Side-chain requirements for an antibody against a 4Fe-4S ferredoxin-type domain

A surface that interleaves nonpolar side chains with arginines makes competing demands on a binder, which must exclude water from the former without burying the latter unpaired. The site considered here, on a 4Fe-4S ferredoxin-type domain-containing protein from the Terrabacteria group, is of this kind. Its helices contribute I24, Q27, F28, L55, I58 and R59, and its loops contribute C22, R23, C29, P30, N52, C53, R54 and P61. All structures and binding effects described here are computational predictions, not experimental measurements.

The target sequence is: MAEPENNAKYDIEVNRKFCKNCRICIQFCPTGVYTEDDLGGPIIKFPEKCNNCRLCVIRCPEFAIKVEPKK

The starting antibody Fv is: VH: EVQLVESGGGLVQPGGSLRLSCAASGFISSDDLIHWVRQAPGKGLEWVGLIFLGVGVAIYDPKFQDRATISADNSKNTAYLQMNSLRAEDTAVYYCAREGPYLGFYWGQGTLVTVSS VL: DIQMTQSPSSLSASVGDRVTITCRASRDIFKFLNWYQQKPGKAPKVLIYYADRLQEGVPSRFSGSGSGTDYTLTISSLQPEDFATYYCLQHYSLHFTFGQGTKVEIK

Here is the predicted structure of the unmutated complex.
């Protein structure tokens, strides 16, 4: 039985030093990439769903999120 | 500074369609968002949806999702709003707005759509 | 969806008065609230973004404050050109919602 492959096309980084756990990236992601940790911060649970729409990047008031194509 | 110009308004019969344009002059970056907001005569502002112009991802208020389509043409720096099955309550000034630095909105001048027989 | 309750719906005030307008969200919006001014026949204009940041070119008599569910726009000394309708917008949730507006009349 083959295991599912992670076919993410984008690397998502969250700078936890900057993040203030406001939940905006979780609320705004149209494809459901993030879930919420106990503090309200983003968990990158489904990176394969990312379509690089940039909503989380530009909506983050702390500029804590980067999204780059995978090498 | 980016300026936004809406066009495509006018008189439409009930059951008809509208297709509005939001042309951006000046630079539009891959990080810009374009919103559509409407205002019925004498009423408040109502958010319709948004598009990320460079990628083409659109998000809608659920009440419009069945009959609205927001799209973009990257070669023209233009976003579009198509709405079908128009009713009298869709009579409004339709604005597009660019989401600016620190999440502010910068508005176009609006285009009036009148739905009347 | 997040409901925005704006108050008052209208007010009359004299030039020089301090005016306050409030918006209350049905749940925490984490300061993702903007204030707009709209004059008759014109498009809205942003005054305040992220609850308390003054937009470039907006007079300093305008200020915003608040956190959580309760937010306030203040005009410290009302001027004749401040006759307008003011709206708040929450943009925390994907289904953005505006307050109903507050019409400010100069007496």

Heavy- and light-chain residues carry the prefixes H: and L: and are numbered sequentially along each chain; residues without a prefix belong to the target. Each mutant is built on, and compared with, the current lead. At the outset this is the starting Fv, which cannot be placed reliably on the target.

The first mutant, L:F32L/L:Y92F, reduces a CDR-L1 ring to an aliphatic side chain and removes a hydroxyl from CDR-L3. Neither original residue has an assignable contact. The pair is computed to be unfavorable. Its binding mode is also unresolved, so contacts offer no explanation.

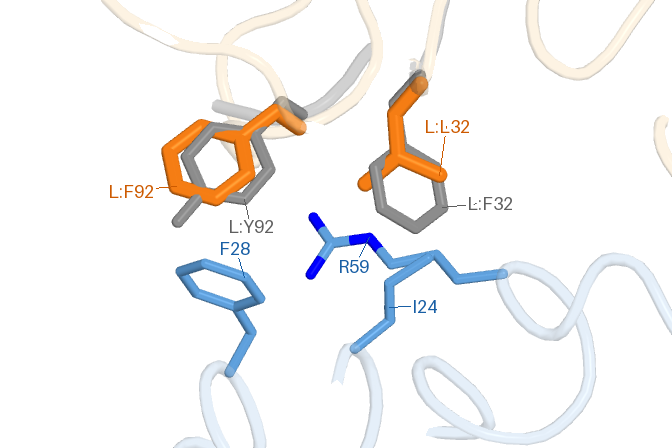
L:F32L/L:Y92F near target I24, F28 and R59, with the old binder superimposed on the new pose; old side chains are gray, new ones orange and target residues blue. These views use one predicted model apiece and draw its polar contacts as dashes; the description keeps to bonds found in a majority of the models.

H:L103I/L:Y92M moves a branch point in CDR-H3 and exchanges the CDR-L3 tyrosine for a flexible thioether, again at positions with no known partners. This is predicted to impair binding. No dependable orientation emerges to show which substitution is responsible.

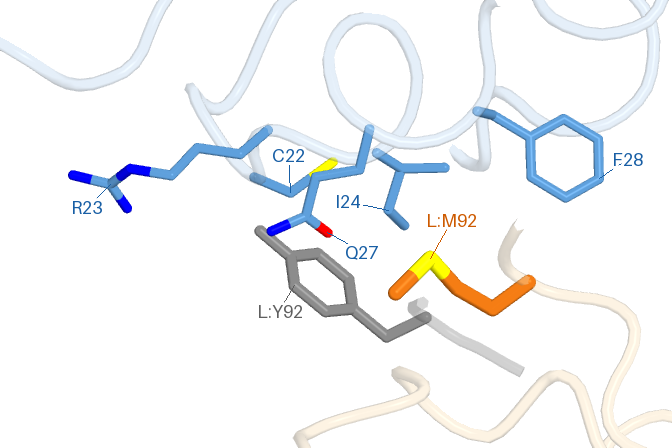
L:Y92M beside target C22, R23, I24, Q27 and F28.

In H:S30D/H:L33F/H:E99D, CDR-H1 gains an acid and a ring while a CDR-H3 acid is shortened. The combination is predicted to be harmless, ranking about level with the current lead, and is not adopted. Extra negative charge near a basic site does not, in this case, settle the pose.

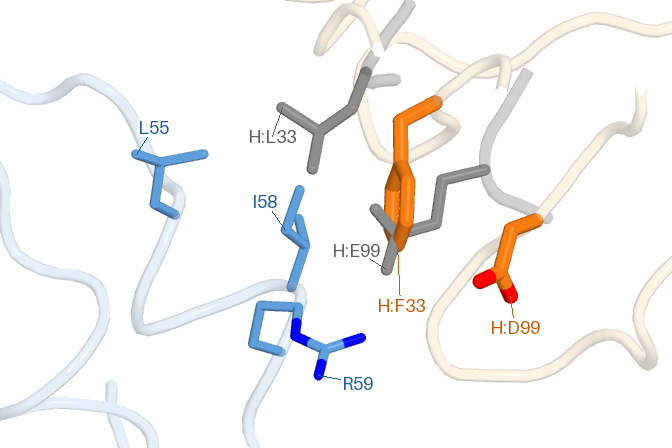
H:L33F and H:E99D with target L55, I58 and R59.

H:L33F/L:F30L enlarges a leucine in CDR-H1 and shrinks a phenylalanine in CDR-L1, both still unplaced on the target. The exchange is computed to be unfavorable. The model remains too uncertain to reveal why.

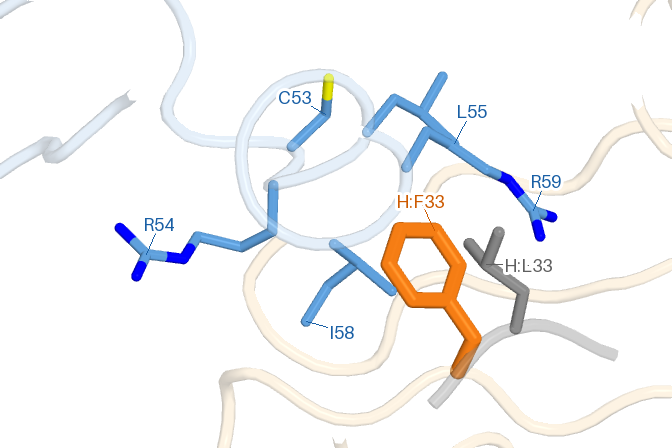
H:L33F alongside target C53, R54, L55, I58 and R59.

L:F32Y/L:Y50L/L:H91Y alters a ring in each light-chain loop, none with an established contact. Binding is predicted to be impaired. The mutant has no well-defined interface, and the three effects cannot be separated.

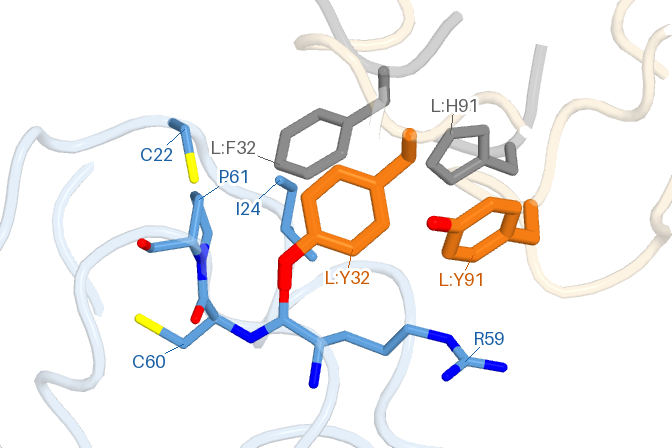
L:F32Y and L:H91Y near target C22, I24, R59, C60 and P61.

On the heavy chain, H:L50H/H:V57L/H:Y102W puts larger side chains at three positions of undetermined role in CDR-H2 and CDR-H3. The set is predicted to be harmful. The added bulk yields no trustworthy complex from which to infer a cause.

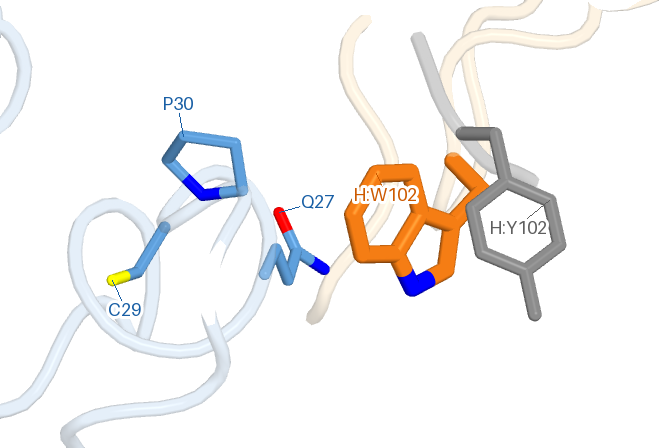
H:Y102W with target Q27, C29 and P30, the old binder overlaid on the new pose.

H:F52Y/H:E99L adds a hydroxyl to a CDR-H2 ring and replaces the CDR-H3 acid with a hydrocarbon; what either original residue touches is unknown. This mutant is computed to be unfavorable. Losing a carboxylate could be costly against an arginine-rich site, but no reliable structure supports that inference here.

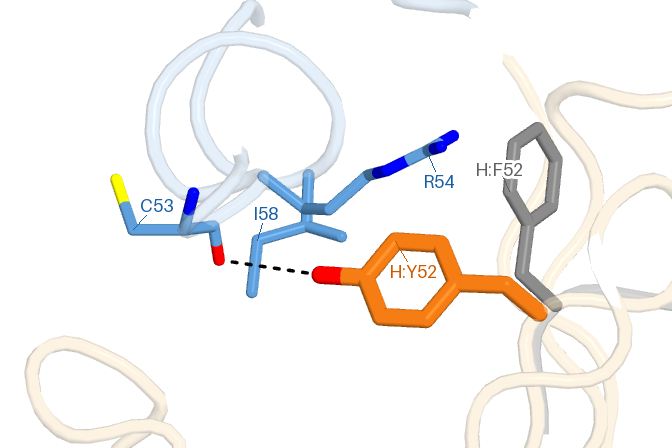
H:F52Y near target C53, R54 and I58, with the old binder superimposed on the new pose.

L:F30Y/L:F32Y hydroxylates two CDR-L1 phenylalanines, neither with a defined partner. The change is predicted to impair binding. The orientation stays ambiguous, leaving the loss unexplained and the starting Fv still the current lead.

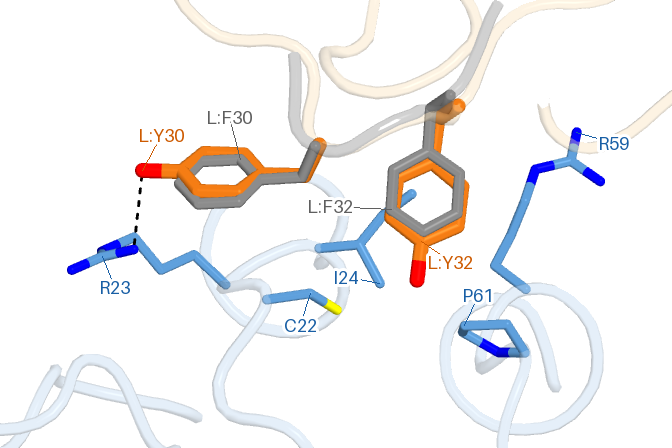
L:F30Y and L:F32Y beside target C22, R23, I24, R59 and P61.

H:F52Y/L:L94M combines the CDR-H2 hydroxyl with a longer, unbranched side chain in CDR-L3, both replacing residues without assigned contacts. The pair is predicted to improve binding and becomes the current lead. A well-defined complex now appears. H:Y52 lies against C53, R54 and I58 and hydrogen bonds to R54, while L:M94 rests on F28 and P30. Anchoring two separate patches plausibly fixes the orientation. H:F52Y did not achieve this alongside H:E99L, so the methionine, the retained glutamate or both may be needed.

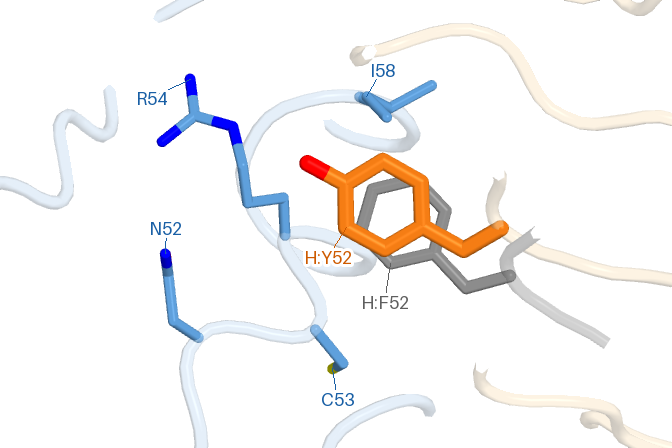
H:F52Y with target N52, C53, R54 and I58.

H:V55T/H:L103R/L:Y92F changes three contacting residues. In the current lead, H:V55 meets C53, H:L103 covers R59 and P61, and L:Y92 lies on I24 and Q27. The combination is computed to be favorable and is carried forward. H:T55 hydrogen bonds to the C53 backbone and packs against C53 and R54, L:F92 extends its reach to R23, and H:R103 keeps only P61. H:V57 comes onto C53 and L55, and H:Y52 now sits on L55 and I58. These gains apparently outweigh the loss of the H:D31 salt bridge to R54 and of packing by H:L33 on L55 and L:Y50 on P61. Threonine suits an exposed backbone because it adds a hydroxyl to a valine-like shape, although its contribution is not isolated.

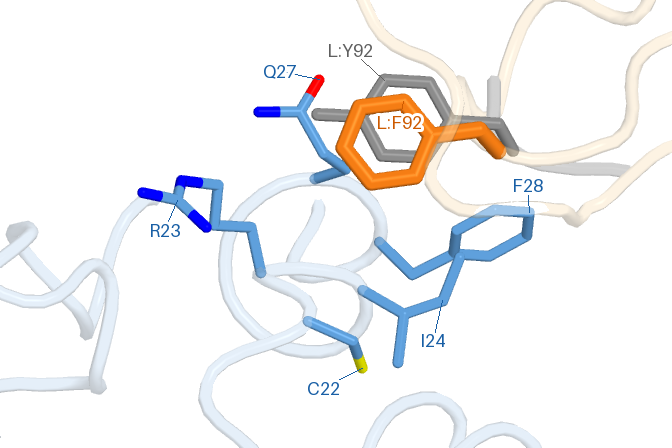
L:Y92F beside target C22, R23, I24, Q27 and F28.

H:Y52W/H:T55M/L:M94A enlarges the ring on L55 and I58, replaces the hydroxyl bonded to C53, and truncates the methionine on F28. It is predicted to be severely harmful. The binding mode is no longer resolved. Crowding at CDR-H2, a lost hydrogen bond and reduced cover of F28 are all possible causes, and they cannot be distinguished.

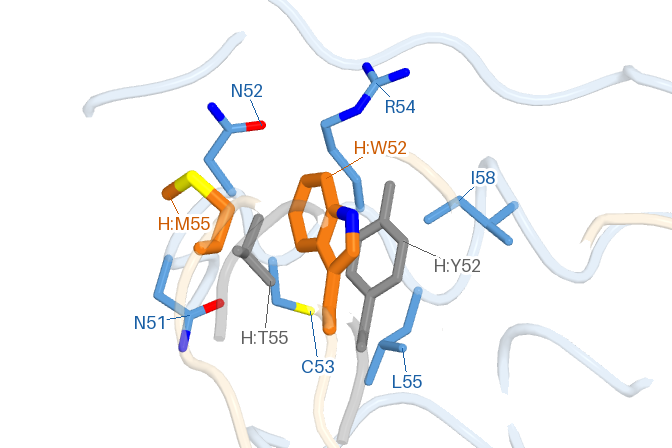
H:Y52W and H:T55M with target N51, N52, C53, R54, L55 and I58.

In H:T55H/L:F32V, an imidazole replaces the threonine at C53 and R54, and a valine replaces the ring spanning C22, I24 and P61. Binding is predicted to be impaired. H:H55 hydrogen bonds to the backbone of N52 instead of C53, and H:V57 leaves C53 and L55. L:V32 reaches only I24. H:D31 regains its salt bridge with R54 and contacts I58, and H:Y52 meets C53, but these additions seem insufficient to offset the thinner nonpolar packing on both chains.

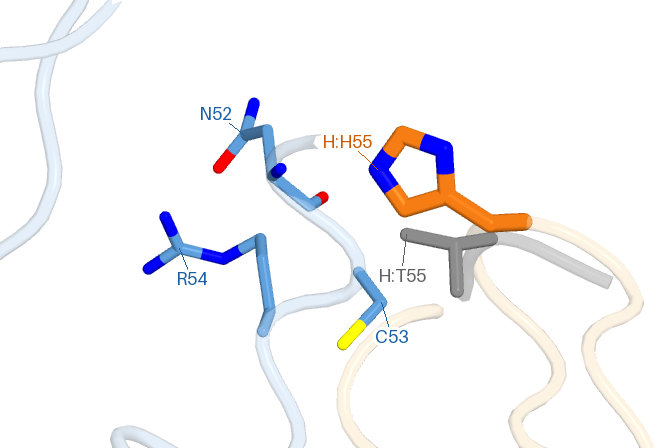
H:T55H near target N52, C53 and R54.

L:H91D/L:M94S substitutes a histidine that hydrogen bonds to R59 through both backbone and side chain, together with the methionine on F28. The result is computed to be unfavorable. L:D91 keeps the backbone bond and forms a salt bridge with R59, and L:S94 still touches F28. H:D31 gains I58 and H:Y52 gains R54, while H:V57 loses L55. Because H:E99 already pairs with R59, a second carboxylate may not repay the cost of shedding its water. Serine also offers F28 much less nonpolar surface than methionine.

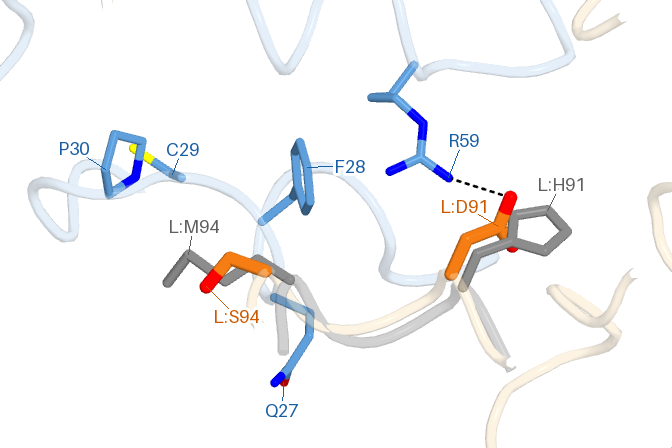
L:H91D and L:M94S with target Q27, F28, C29, P30 and R59.

H:Y52D/L:F92T places small polar residues where one ring covers L55 and I58 and another covers R23, I24 and Q27. This is predicted to impair binding greatly. The Fv no longer adopts a definite position, probably because hydrophobic contact is withdrawn from both helical patches at once. An aspartate is a poor match for leucine and isoleucine, even with R54 nearby.

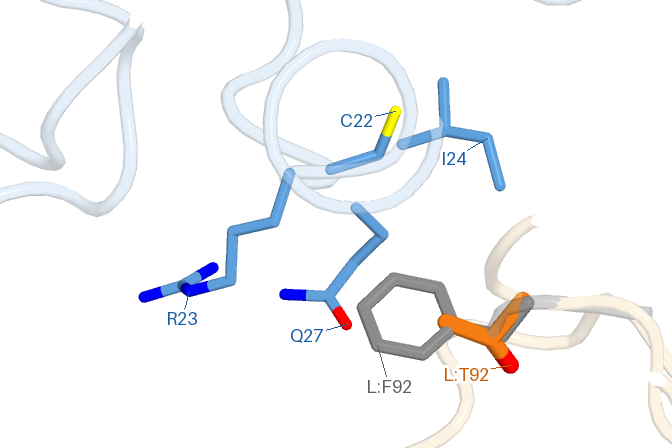
L:F92T near target C22, R23, I24 and Q27, with the mutant superimposed on the earlier design's pose.

H:D31E/L:F30V lengthens an acid that only grazes I58 and shrinks a ring that lies against R23. The pair is predicted to be helpful and becomes the current lead. H:E31 remains marginal, whereas L:V30 packs on C22 and L:D28 forms a new salt bridge with R23. The smaller side chain may let the arginine reach that carboxylate. This is the more visible explanation, though a contribution from H:E31 is not excluded.

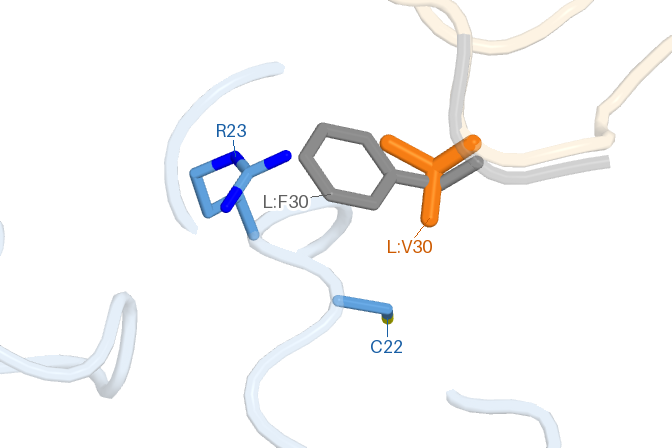
L:F30V beside target C22 and R23.

H:I59W/H:E99W introduces tryptophans in place of the isoleucine on P30 and L55 and the glutamate paired with R59. The mutant is computed to be highly unfavorable. No reliable complex remains. An indole may be too large for the isoleucine's space, and the other substitution deprives R59 of its counter-charge. H:E99L also belonged to an unfavorable mutant, while the charge-preserving H:E99D belonged to a harmless one, a pattern consistent with a need for an acid.

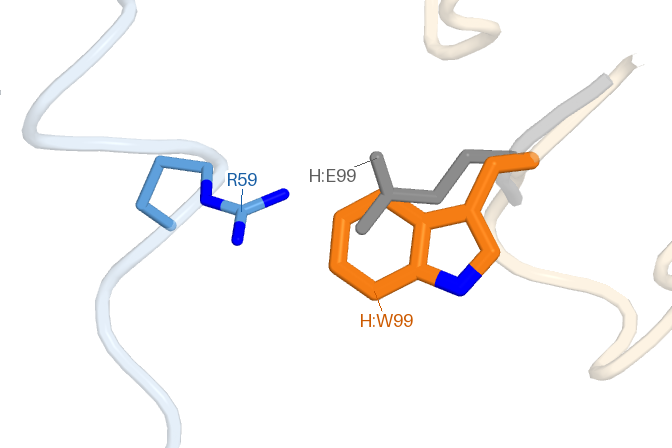
H:E99W with target R59, the mutant overlaid on the earlier design's pose.

H:Y102D/H:G104Q/L:H91I replaces a tyrosine resting on F63, a glycine with no persistent contact, and the histidine hydrogen bonded to R59. These substitutions are predicted to improve binding and are retained. Neither H:D102 nor H:Q104 engages the target consistently, and L:I91 only brushes I24, F28 and R59. The new interactions arise at their neighbors. L:M94 forms a backbone-to-backbone hydrogen bond with Q27, and H:R103 packs on R59 despite the proximity of like charges. The direct contacts of the substituted residues do not explain the gain, which may reflect a resettling of CDR-H3 and CDR-L3.

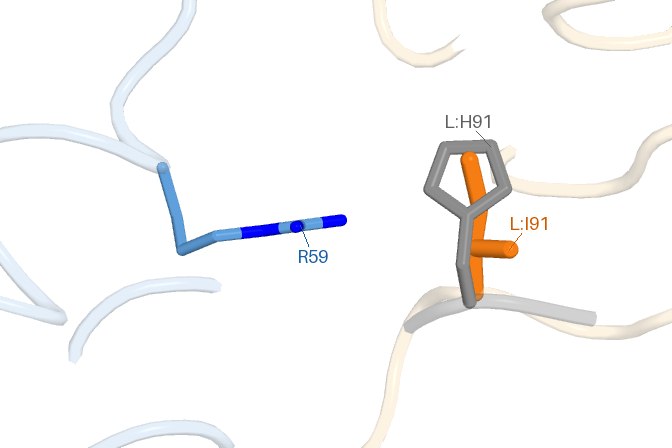
L:H91I near target R59.

This mutant is the best design overall and is predicted to bind far better than the starting Fv, with a well-defined interface. It carries H:D31E/H:F52Y/H:V55T/H:Y102D/H:L103R/H:G104Q and L:F30V/L:H91I/L:Y92F/L:L94M.

Its sequence is: VH: EVQLVESGGGLVQPGGSLRLSCAASGFISSEDLIHWVRQAPGKGLEWVGLIYLGTGVAIYDPKFQDRATISADNSKNTAYLQMNSLRAEDTAVYYCAREGPDRQFYWGQGTLVTVSS VL: DIQMTQSPSSLSASVGDRVTITCRASRDIVKFLNWYQQKPGKAPKVLIYYADRLQEGVPSRFSGSGSGTDYTLTISSLQPEDFATYYCLQIFSMHFTFGQGTKVEIK

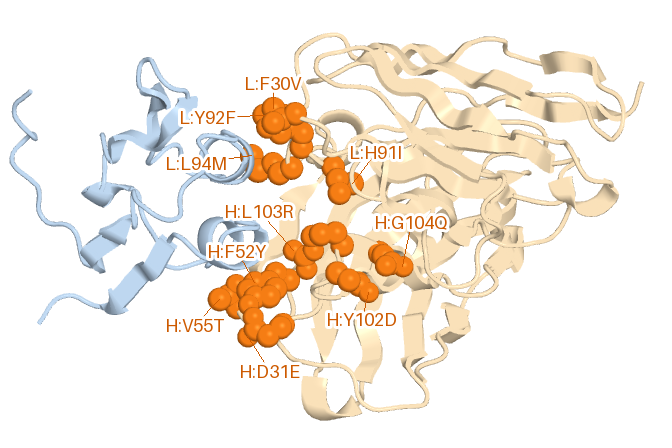
The final complex, with the target pale blue, the binder pale orange and side chains that differ from the start shown as orange spheres.

The predictions favor nonpolar cover over both helical patches of this target. On one, H:Y52 provides a single aromatic ring for L55 and I58, flanked by medium-sized aliphatic residues, H:V57 on C53 and L55 and H:I59 on P30 and L55. On the other, L:F32 covers C22 and I24, L:F92 covers R23, I24 and Q27, and L:F96 meets F28. The long, flexible L:M94 lies across F28, C29 and P30, and the compact L:V30 suits C22.

The favored polar contacts are specific. A small hydroxyl-bearing residue, H:T55, meets the C53 backbone, H:R103 hydrogen bonds to the I58 backbone, and the L:M94 main chain pairs with that of Q27. Carboxylates at H:E99 and L:D28 answer R59 and R23, whereas a salt bridge to R54 and a polar side chain at L:91 appear dispensable. Since every mutant combines substitutions, these assignments remain inferences. With that reservation, the predictions argue against tryptophan at H:52 or H:59, larger residues at H:55, removal of the H:99 acid, a second acid directed at R59 from L:91, and small or polar replacements at H:52, L:32, L:92 and L:94.